# Mutational series of a nanobody against an HPt domain-containing protein

Target, HPt domain-containing protein: MARRDLSGAVEFSRLEDFTLNDALVIEEVLNLFQQQAQLWAPLLEASHEGWRDAAHTIKGAASGIGAMKLSELAHAAEHGDVEGAPTRLERLKTGLDEALMDVAAYLHELQLKSLKG

Starting nanobody, numbered sequentially along the chain: QVQLQESGGGLVQAGGSLRLSCTTSGFIGSIQALSWFRQAPGEEREFVGAILREVDFTYYADSVKGRFTISRDNAKNTFYLQMNSLKTEDTAVYYCAAAKALGLFDPPEDEYDYWGQGTQVTVSS

In silico complex, binder last:
């Protein structure tokens, strides 16, 4: 477990419990989260017609890995009006960056643990 | 733009088995989770189980663990619900659903972007 190096943006213990600590499944799920972020984060701009759809997708991806603060930020962005979208999307992007940093740190710890076997 | 179609529902005696299919069509590249839900008359729709598209991991509601199995055949764009040891309380309309999100943690219905029309399963005593 890499909880000591994490900001708390992601509740990795929920993912660990849900998968029964299957490190391969955990790694694949977190890799999918990173892929979703890479795909959808560039659309988190009010000038893009798809910003609401991107927020919706990030909300689901975040809840799927236990990033509940991020999921709440994405929900707020998705359901707010167009006039407030730039502010909500900026908050969402900041939350996404925090979650991505925790995911990267956790994946690094998983890789280090695999070397012990 | 993803379409889902359930099939395989019907009447079956308690203790019996039935296999439901969900055929997917359209652009499925962004789909990450496929799930089964069910709804008995007068009740809210309840989660039955899910499978992730990219990972061989399945998750089930406690009421069906050990009796139901989800699998998929990517070549046929189809995923299945194998229902064994059926009970009368399993009587419901069964829906398949798909999400762009990861679909873990007993996902709420609003996380599912696409839904099938449902297929009736009736378990008689």
């Amino acid at each position: 477990m890499a909880r000591r190096d994490l900001s708390g943006a992601v509740e990795f213990s929920r993912l660990e419990d849900f998968t029964l600590n299957d490190a391969l499944v955990i790694e694949e799920v977190l890799n999918l989260f990173q892929q979703q972020a890479q795909l959808w984060a560039p659309l988190l701009e009010a000038s893009h017609e798809g910003w609401r759809d991107a927020a919706h997708t990030i909300k689901g991806a975040a809840s799927g890995i236990g990033a509940m603060k991020l999921s709440e930020l994405a929900h707020a962005a998705e359901h707010g009006d167009v006039e407030g979208a730039p502010t909500r999307l900026e908050r969402l992007k900041t939350g996404l960056d925090e979650a991505l940093m925790d995911v990267a740190a956790y994946l690094h710890e998983l890789q280090l643990k695999s070397l012990k076997g | 733009q993803v379409q889902l179609q359930e099939s395989g529902g019907g009447l079956v005696q308690a203790g019996g088995s039935l296999r439901l299919s969900c055929t997917t069509s359209g652009f499925i590249g962004s789909i990450q989770a496929l799930s089964w839900f069910r709804q008995a008359p007068g009740e809210e729709r309840e989660f039955v189980g899910a499978i992730l598209r990219e990972v061989d991991f399945t998750y089930y509601a406690d009421s069906v663990k050990g009796r139901f199995t989800i699998s998929r055949d990517n070549a046929k764009n189809t995923f299945y619900l194998q229902m064994n040891s059926l009970k009368t309380e399993d009587t419901a309309v069964y829906y398949c659903a798909a999400a762009k999100a990861l679909g873990l943690f007993d996902p709420p219905e609003d996380e599912y972007d696409y839904w099938g029309q449902g297929t009736q399963v009736t378990v008689s005593s």

All structures are predicted, and every binding outcome is computed from them rather than measured.

## 1. V55K and D110T

Binder Val55, in CDR2, rests against target Glu28, while binder Asp110, in CDR3, grazes target His56 and Lys59. Predicted affinity for this mutant goes down, so the starting sequence remains the working design. No reliable pose emerges, and the two effects cannot be separated.

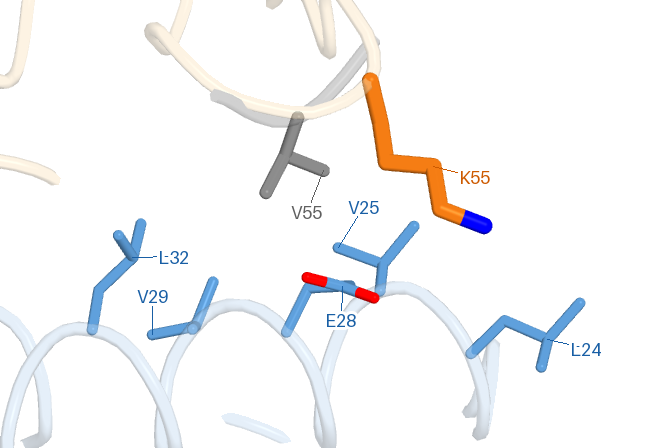
V55K laid onto the earlier pose near target Glu28 and Val29, with the old side chain gray, the new one orange and target residues blue. In every panel, a dashed line is a polar contact in that particular model; some don't hold up in repeat predictions, and the text doesn't count them.

## 2. E54M and K100L

Binder Glu54 (CDR2) contacts target Leu32, and binder Lys100 (CDR3) brushes target Gln36, Trp40 and Thr57. The computed call is that binding is down, and the pair is dropped. The complex is uncertain. Both mutations trade charge for hydrophobicity, and either could be responsible.

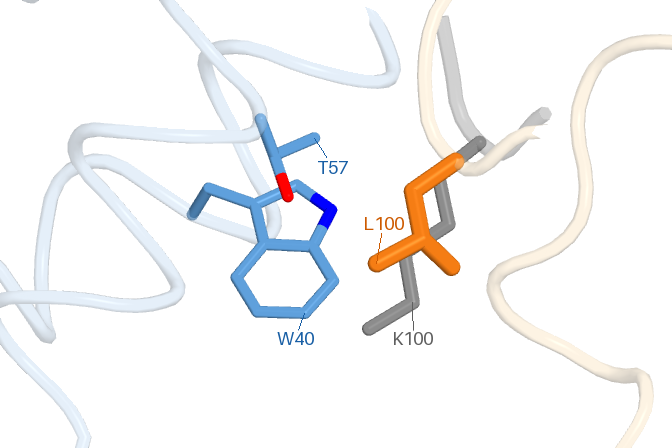
K100L beside target Trp40 and Thr57.

## 3. F57Y and F105G

Binder Phe57 (CDR2) lies against target Phe18, Thr19 and Val25, and binder Phe105 (CDR3) against target Arg14, Leu15, Phe18, Gly64 and Ile65. The mutant is predicted to engage less strongly than the working design and is set aside. It has no dependable pose, and this comparison cannot distinguish the added hydroxyl from the deleted ring.

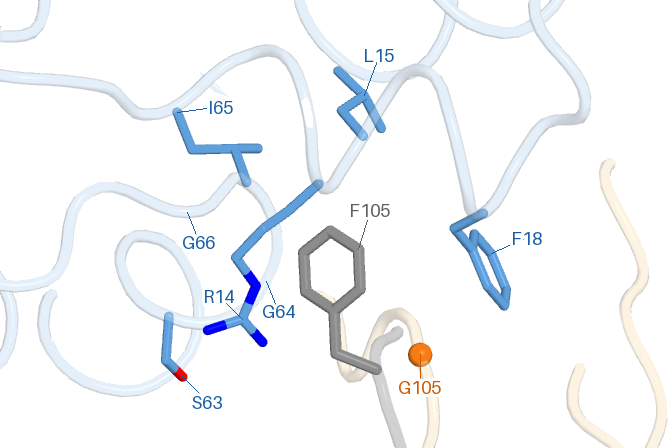
F105G near target Arg14, Leu15, Phe18 and Gly64.

## 4. E111A

Binder Glu111, in CDR3, lightly contacts target Lys59, Gly60 and Ser63. On its own, E111A appears to disfavor modelled binding and is not kept. The pose is unresolved, but losing a carboxylate near the target's positively charged Lys59 is a plausible cause.

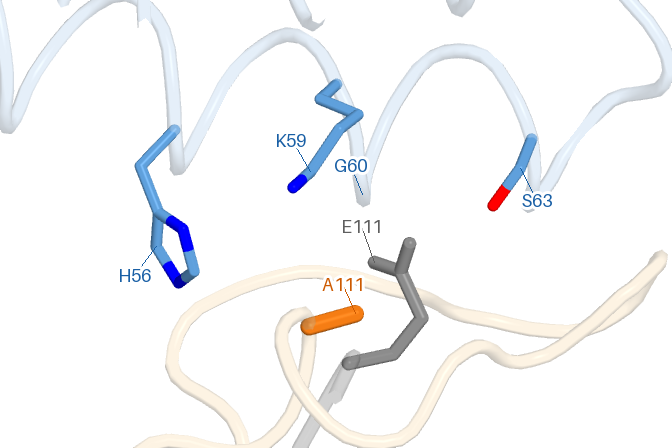
E111A near target Lys59, Gly60 and Ser63.

## 5. G103L

Binder Gly103, in CDR3, makes no consistent target contact. Evaluated for its predicted effect on binding, G103L is favorable and enters the working design. The leucine covers target Gly60, whose lack of a side chain probably leaves room for close packing on the helix. Binder Val55, Ala101 and Phe105 gain contacts with target Val29, Thr57 and Ser63, respectively, while binder Leu102 and Phe105 lose target Gly64 and Ile65.

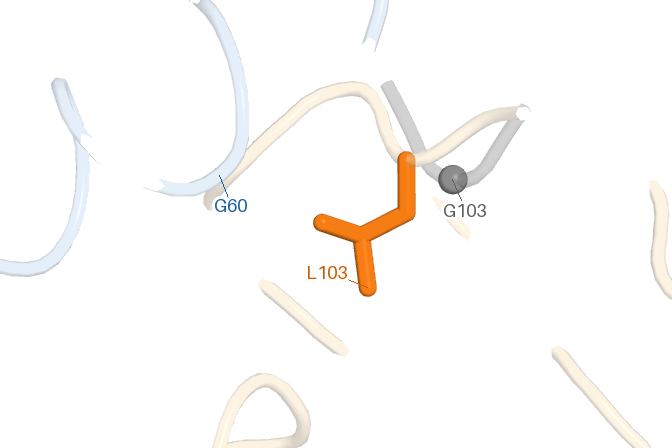
G103L beside target Gly60.

## 6. V55Y

Binder Val55 now touches target Glu28 and Val29. Computed affinity shows a steep decline from the working design, so valine stays. No convincing complex forms, possibly because tyrosine is too bulky to sit against this helix.

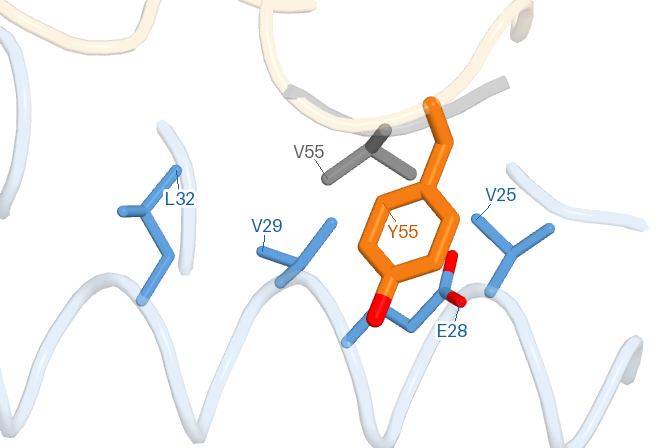
V55Y laid onto the earlier pose near target Val25, Glu28, Val29 and Leu32.

## 7. E54I and E111Q

Binder Glu54 contacts target Leu32. Binder Glu111 now forms a salt bridge with target Lys59 and a hydrogen bond to the target's Gly60 backbone. Predicted affinity falls, and neither mutation is retained. The isoleucine reaches target Glu28 and Leu32, but the glutamine only skims the surface, and binder Asp113 loses its hydrogen bond to target His56. Charge loss at binder position 111 would fit with E111A, although E54I may contribute.

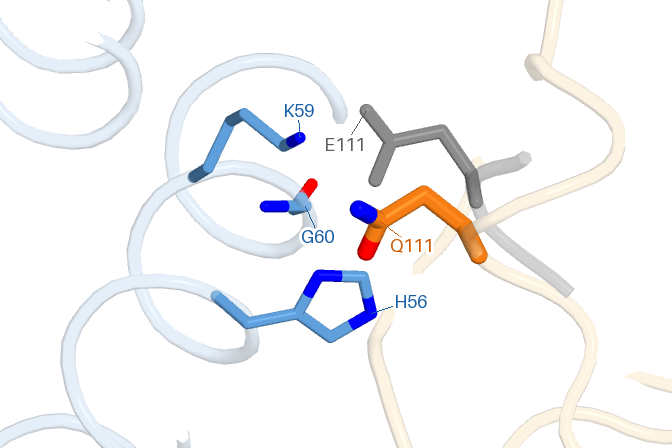
E111Q near target His56, Lys59 and Gly60.

## 8. D113E

Binder Asp113, in CDR3, hydrogen-bonds to target His56. The call for D113E is that predicted binding is roughly flat, and aspartate stays. The longer glutamate only brushes target His56 and Thr57, suggesting that the hydrogen bond contributes little.

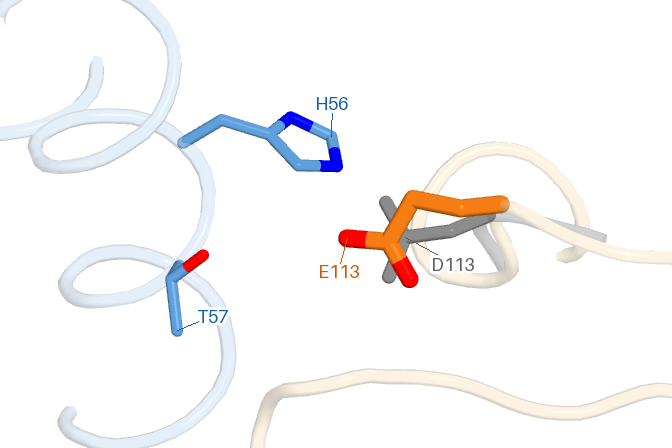
D113E beside target His56 and Thr57.

## 9. F57E and Y59L

Binder Phe57 contacts target Phe18, Thr19 and Val25, and its CDR2 neighbor Tyr59 also meets target Phe18. The mutant is expected to engage far less strongly than the working design and is discarded. Its placement is uncertain. Removing both rings and bringing a charge to a largely nonpolar patch may explain the loss, but neither mutation is isolated.

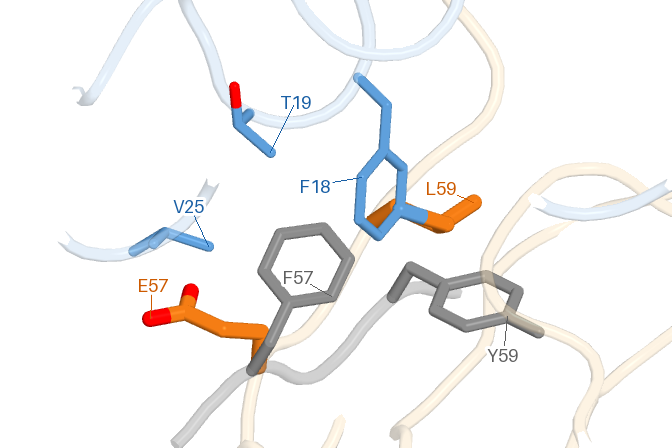
F57E and Y59L near target Phe18, Thr19 and Val25.

## 10. V55G

Binder Val55 sits against target Glu28 and Val29. Taken alone, V55G appears to strongly disfavor computed binding and is rejected. No trustworthy pose results. Glycine removes packing surface and loosens the backbone, so this result and V55Y together suggest a need for a compact hydrophobic side chain.

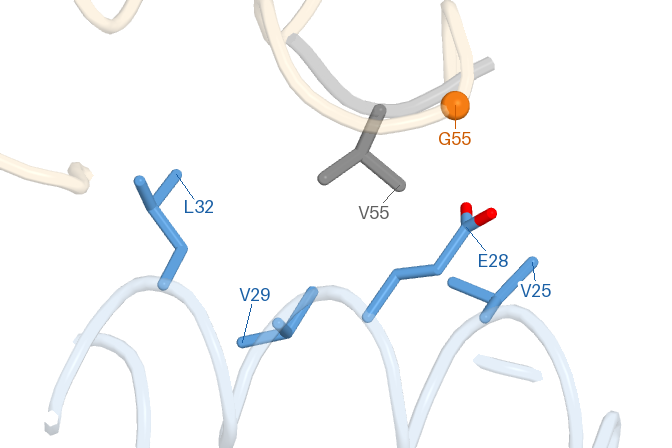
V55G laid onto the earlier pose near target Glu28 and Val29.

## 11. L103H

Binder Leu103 covers target Gly60. The predicted effect of L103H on binding is highly unfavorable, and leucine remains. The mutant cannot be placed reliably. A rigid, polar imidazole may suit this close approach to the helix less well than either leucine or the small original glycine.

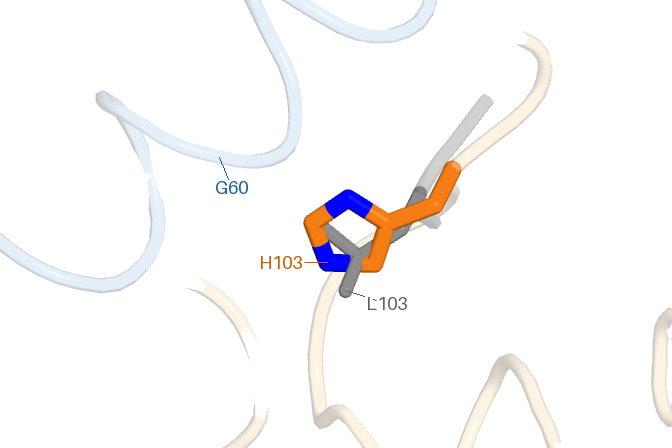
L103H beside target Gly60.

## 12. F105G

Binder Phe105 contacts target Arg14, Leu15, Phe18, Ser63 and Gly64. Computed affinity shows an improvement over the working design, and F105G is carried forward. The glycine merely grazes target Phe18, and binder Ala101 loses contact with target Ala61, so the contacts do not explain the gain. The decline in mutant 3 may reflect F57Y or the absence of binder Leu103.

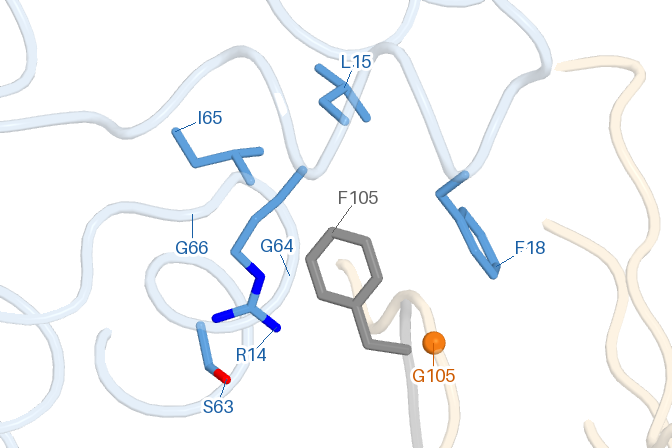
F105G near target Arg14, Leu15, Phe18, Ser63 and Gly64.

## 13. F57V and L102V

Binder Phe57 rests on target Phe18, Thr19 and Val25, and binder Leu102 (CDR3) on target Val29 and Leu32. Predicted affinity drops sharply, leaving the working design unchanged. No clear binding mode appears. Both mutations shrink hydrophobic side chains, and this mutant alone cannot apportion the loss.

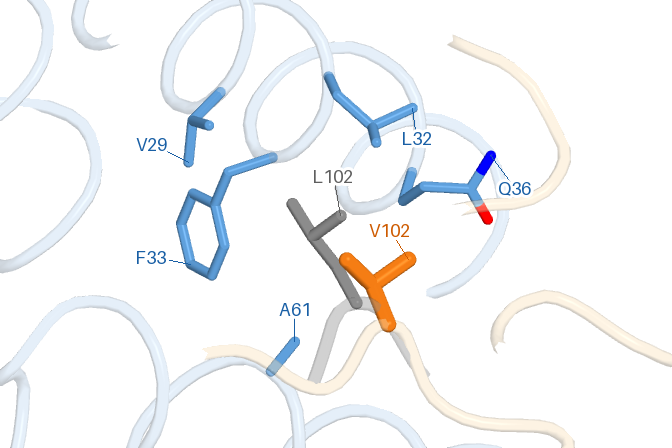
L102V near target Val29, Leu32, Gln36 and Ala61.

## 14. L102K

Binder Leu102 lies against target Val29 and Leu32. The computed call is that binding is far down, and L102K is dropped. The pose is unreliable, but burying a charged amine among these nonpolar residues would probably be costly.

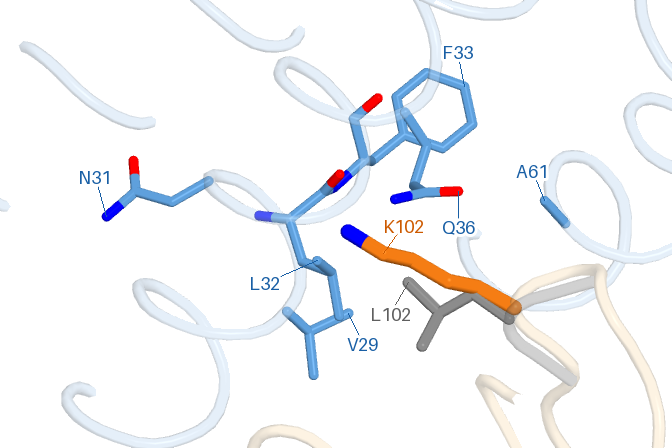
L102K laid onto the earlier pose near target Val29, Leu32 and Phe33.

## 15. L102V and E111D

Binder Leu102 contacts target Val29 and Leu32, while binder Glu111 pairs with target Lys59. This mutant is predicted to engage more strongly than the working design and replaces it. The aspartate keeps the salt bridge, and the valine lightly touches target Val29, Leu32, Gln36, Gly60 and Ala61. Binder Val55, Ala101 and Leu104 gain target Val25, Ala61 and Val29, respectively, while binder Gln32 loses target Gln36. Shorter side chains may let the loops settle closer, though neither mutation can be credited alone. The result also points to F57V as the likelier liability in mutant 13.

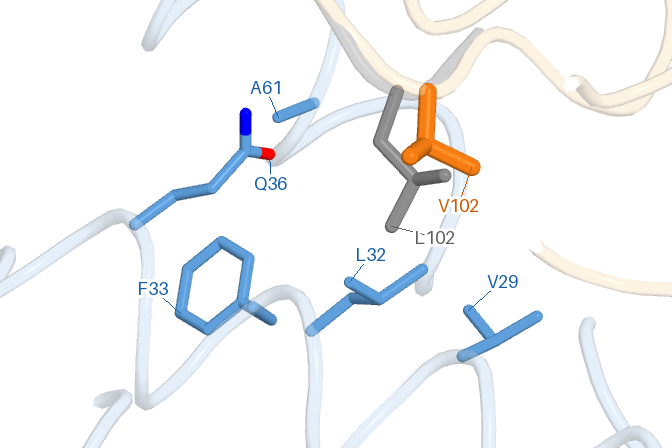
L102V among target Val29, Leu32, Phe33, Gln36 and Ala61.

## 16. Y59R

Binder Tyr59 leans on target Phe18. By itself, Y59R appears about neutral for predicted binding and is not adopted. The arginine finds no lasting partner, and binder Phe57 also loses target Phe18, suggesting that these two contacts are dispensable here.

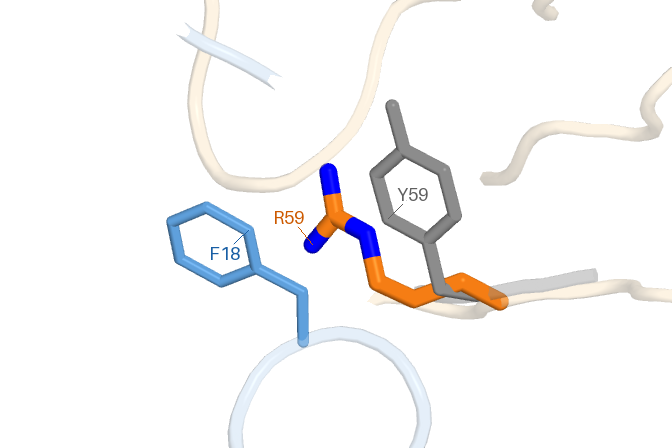
Y59R beside target Phe18.

## Final design and target preferences

The best design is mutant 15, which carries L102V, G103L, F105G and E111D. It has a confidently modelled interface and is predicted to bind far better than the starting nanobody.

Final sequence: QVQLQESGGGLVQAGGSLRLSCTTSGFIGSIQALSWFRQAPGEEREFVGAILREVDFTYYADSVKGRFTISRDNAKNTFYLQMNSLKTEDTAVYYCAAAKAVLLGDPPEDDYDYWGQGTQVTVSS

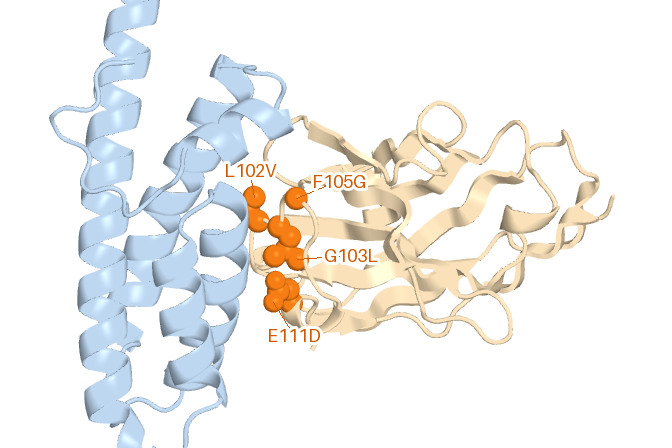
The final complex, with the target pale blue, the binder pale orange and side chains that differ from the start as orange spheres.

The predictions favor a binder that lays well-sized hydrophobic side chains against the target's helices. In CDR2, this means a compact valine at position 55 against target Val25, Glu28 and Val29. It probably also means phenylalanine at 57 against target Phe18, Thr19 and Val25, although that position changes only in double mutants. In CDR3, it means leucine at 103 over target Gly60, an aliphatic residue at 102 and glycine rather than phenylalanine at 105. Binder Ala101 and Leu104 add packing but are not varied.

Target Lys59 is best matched by an acidic residue at binder position 111, with binder Asp110 also pairing with it in the final model. Binder positions 59 and 113 tolerate the single mutations tried. The predictions argue against tyrosine or glycine at binder position 55, lysine at 102, histidine at 103 and loss of the negative charge at 111.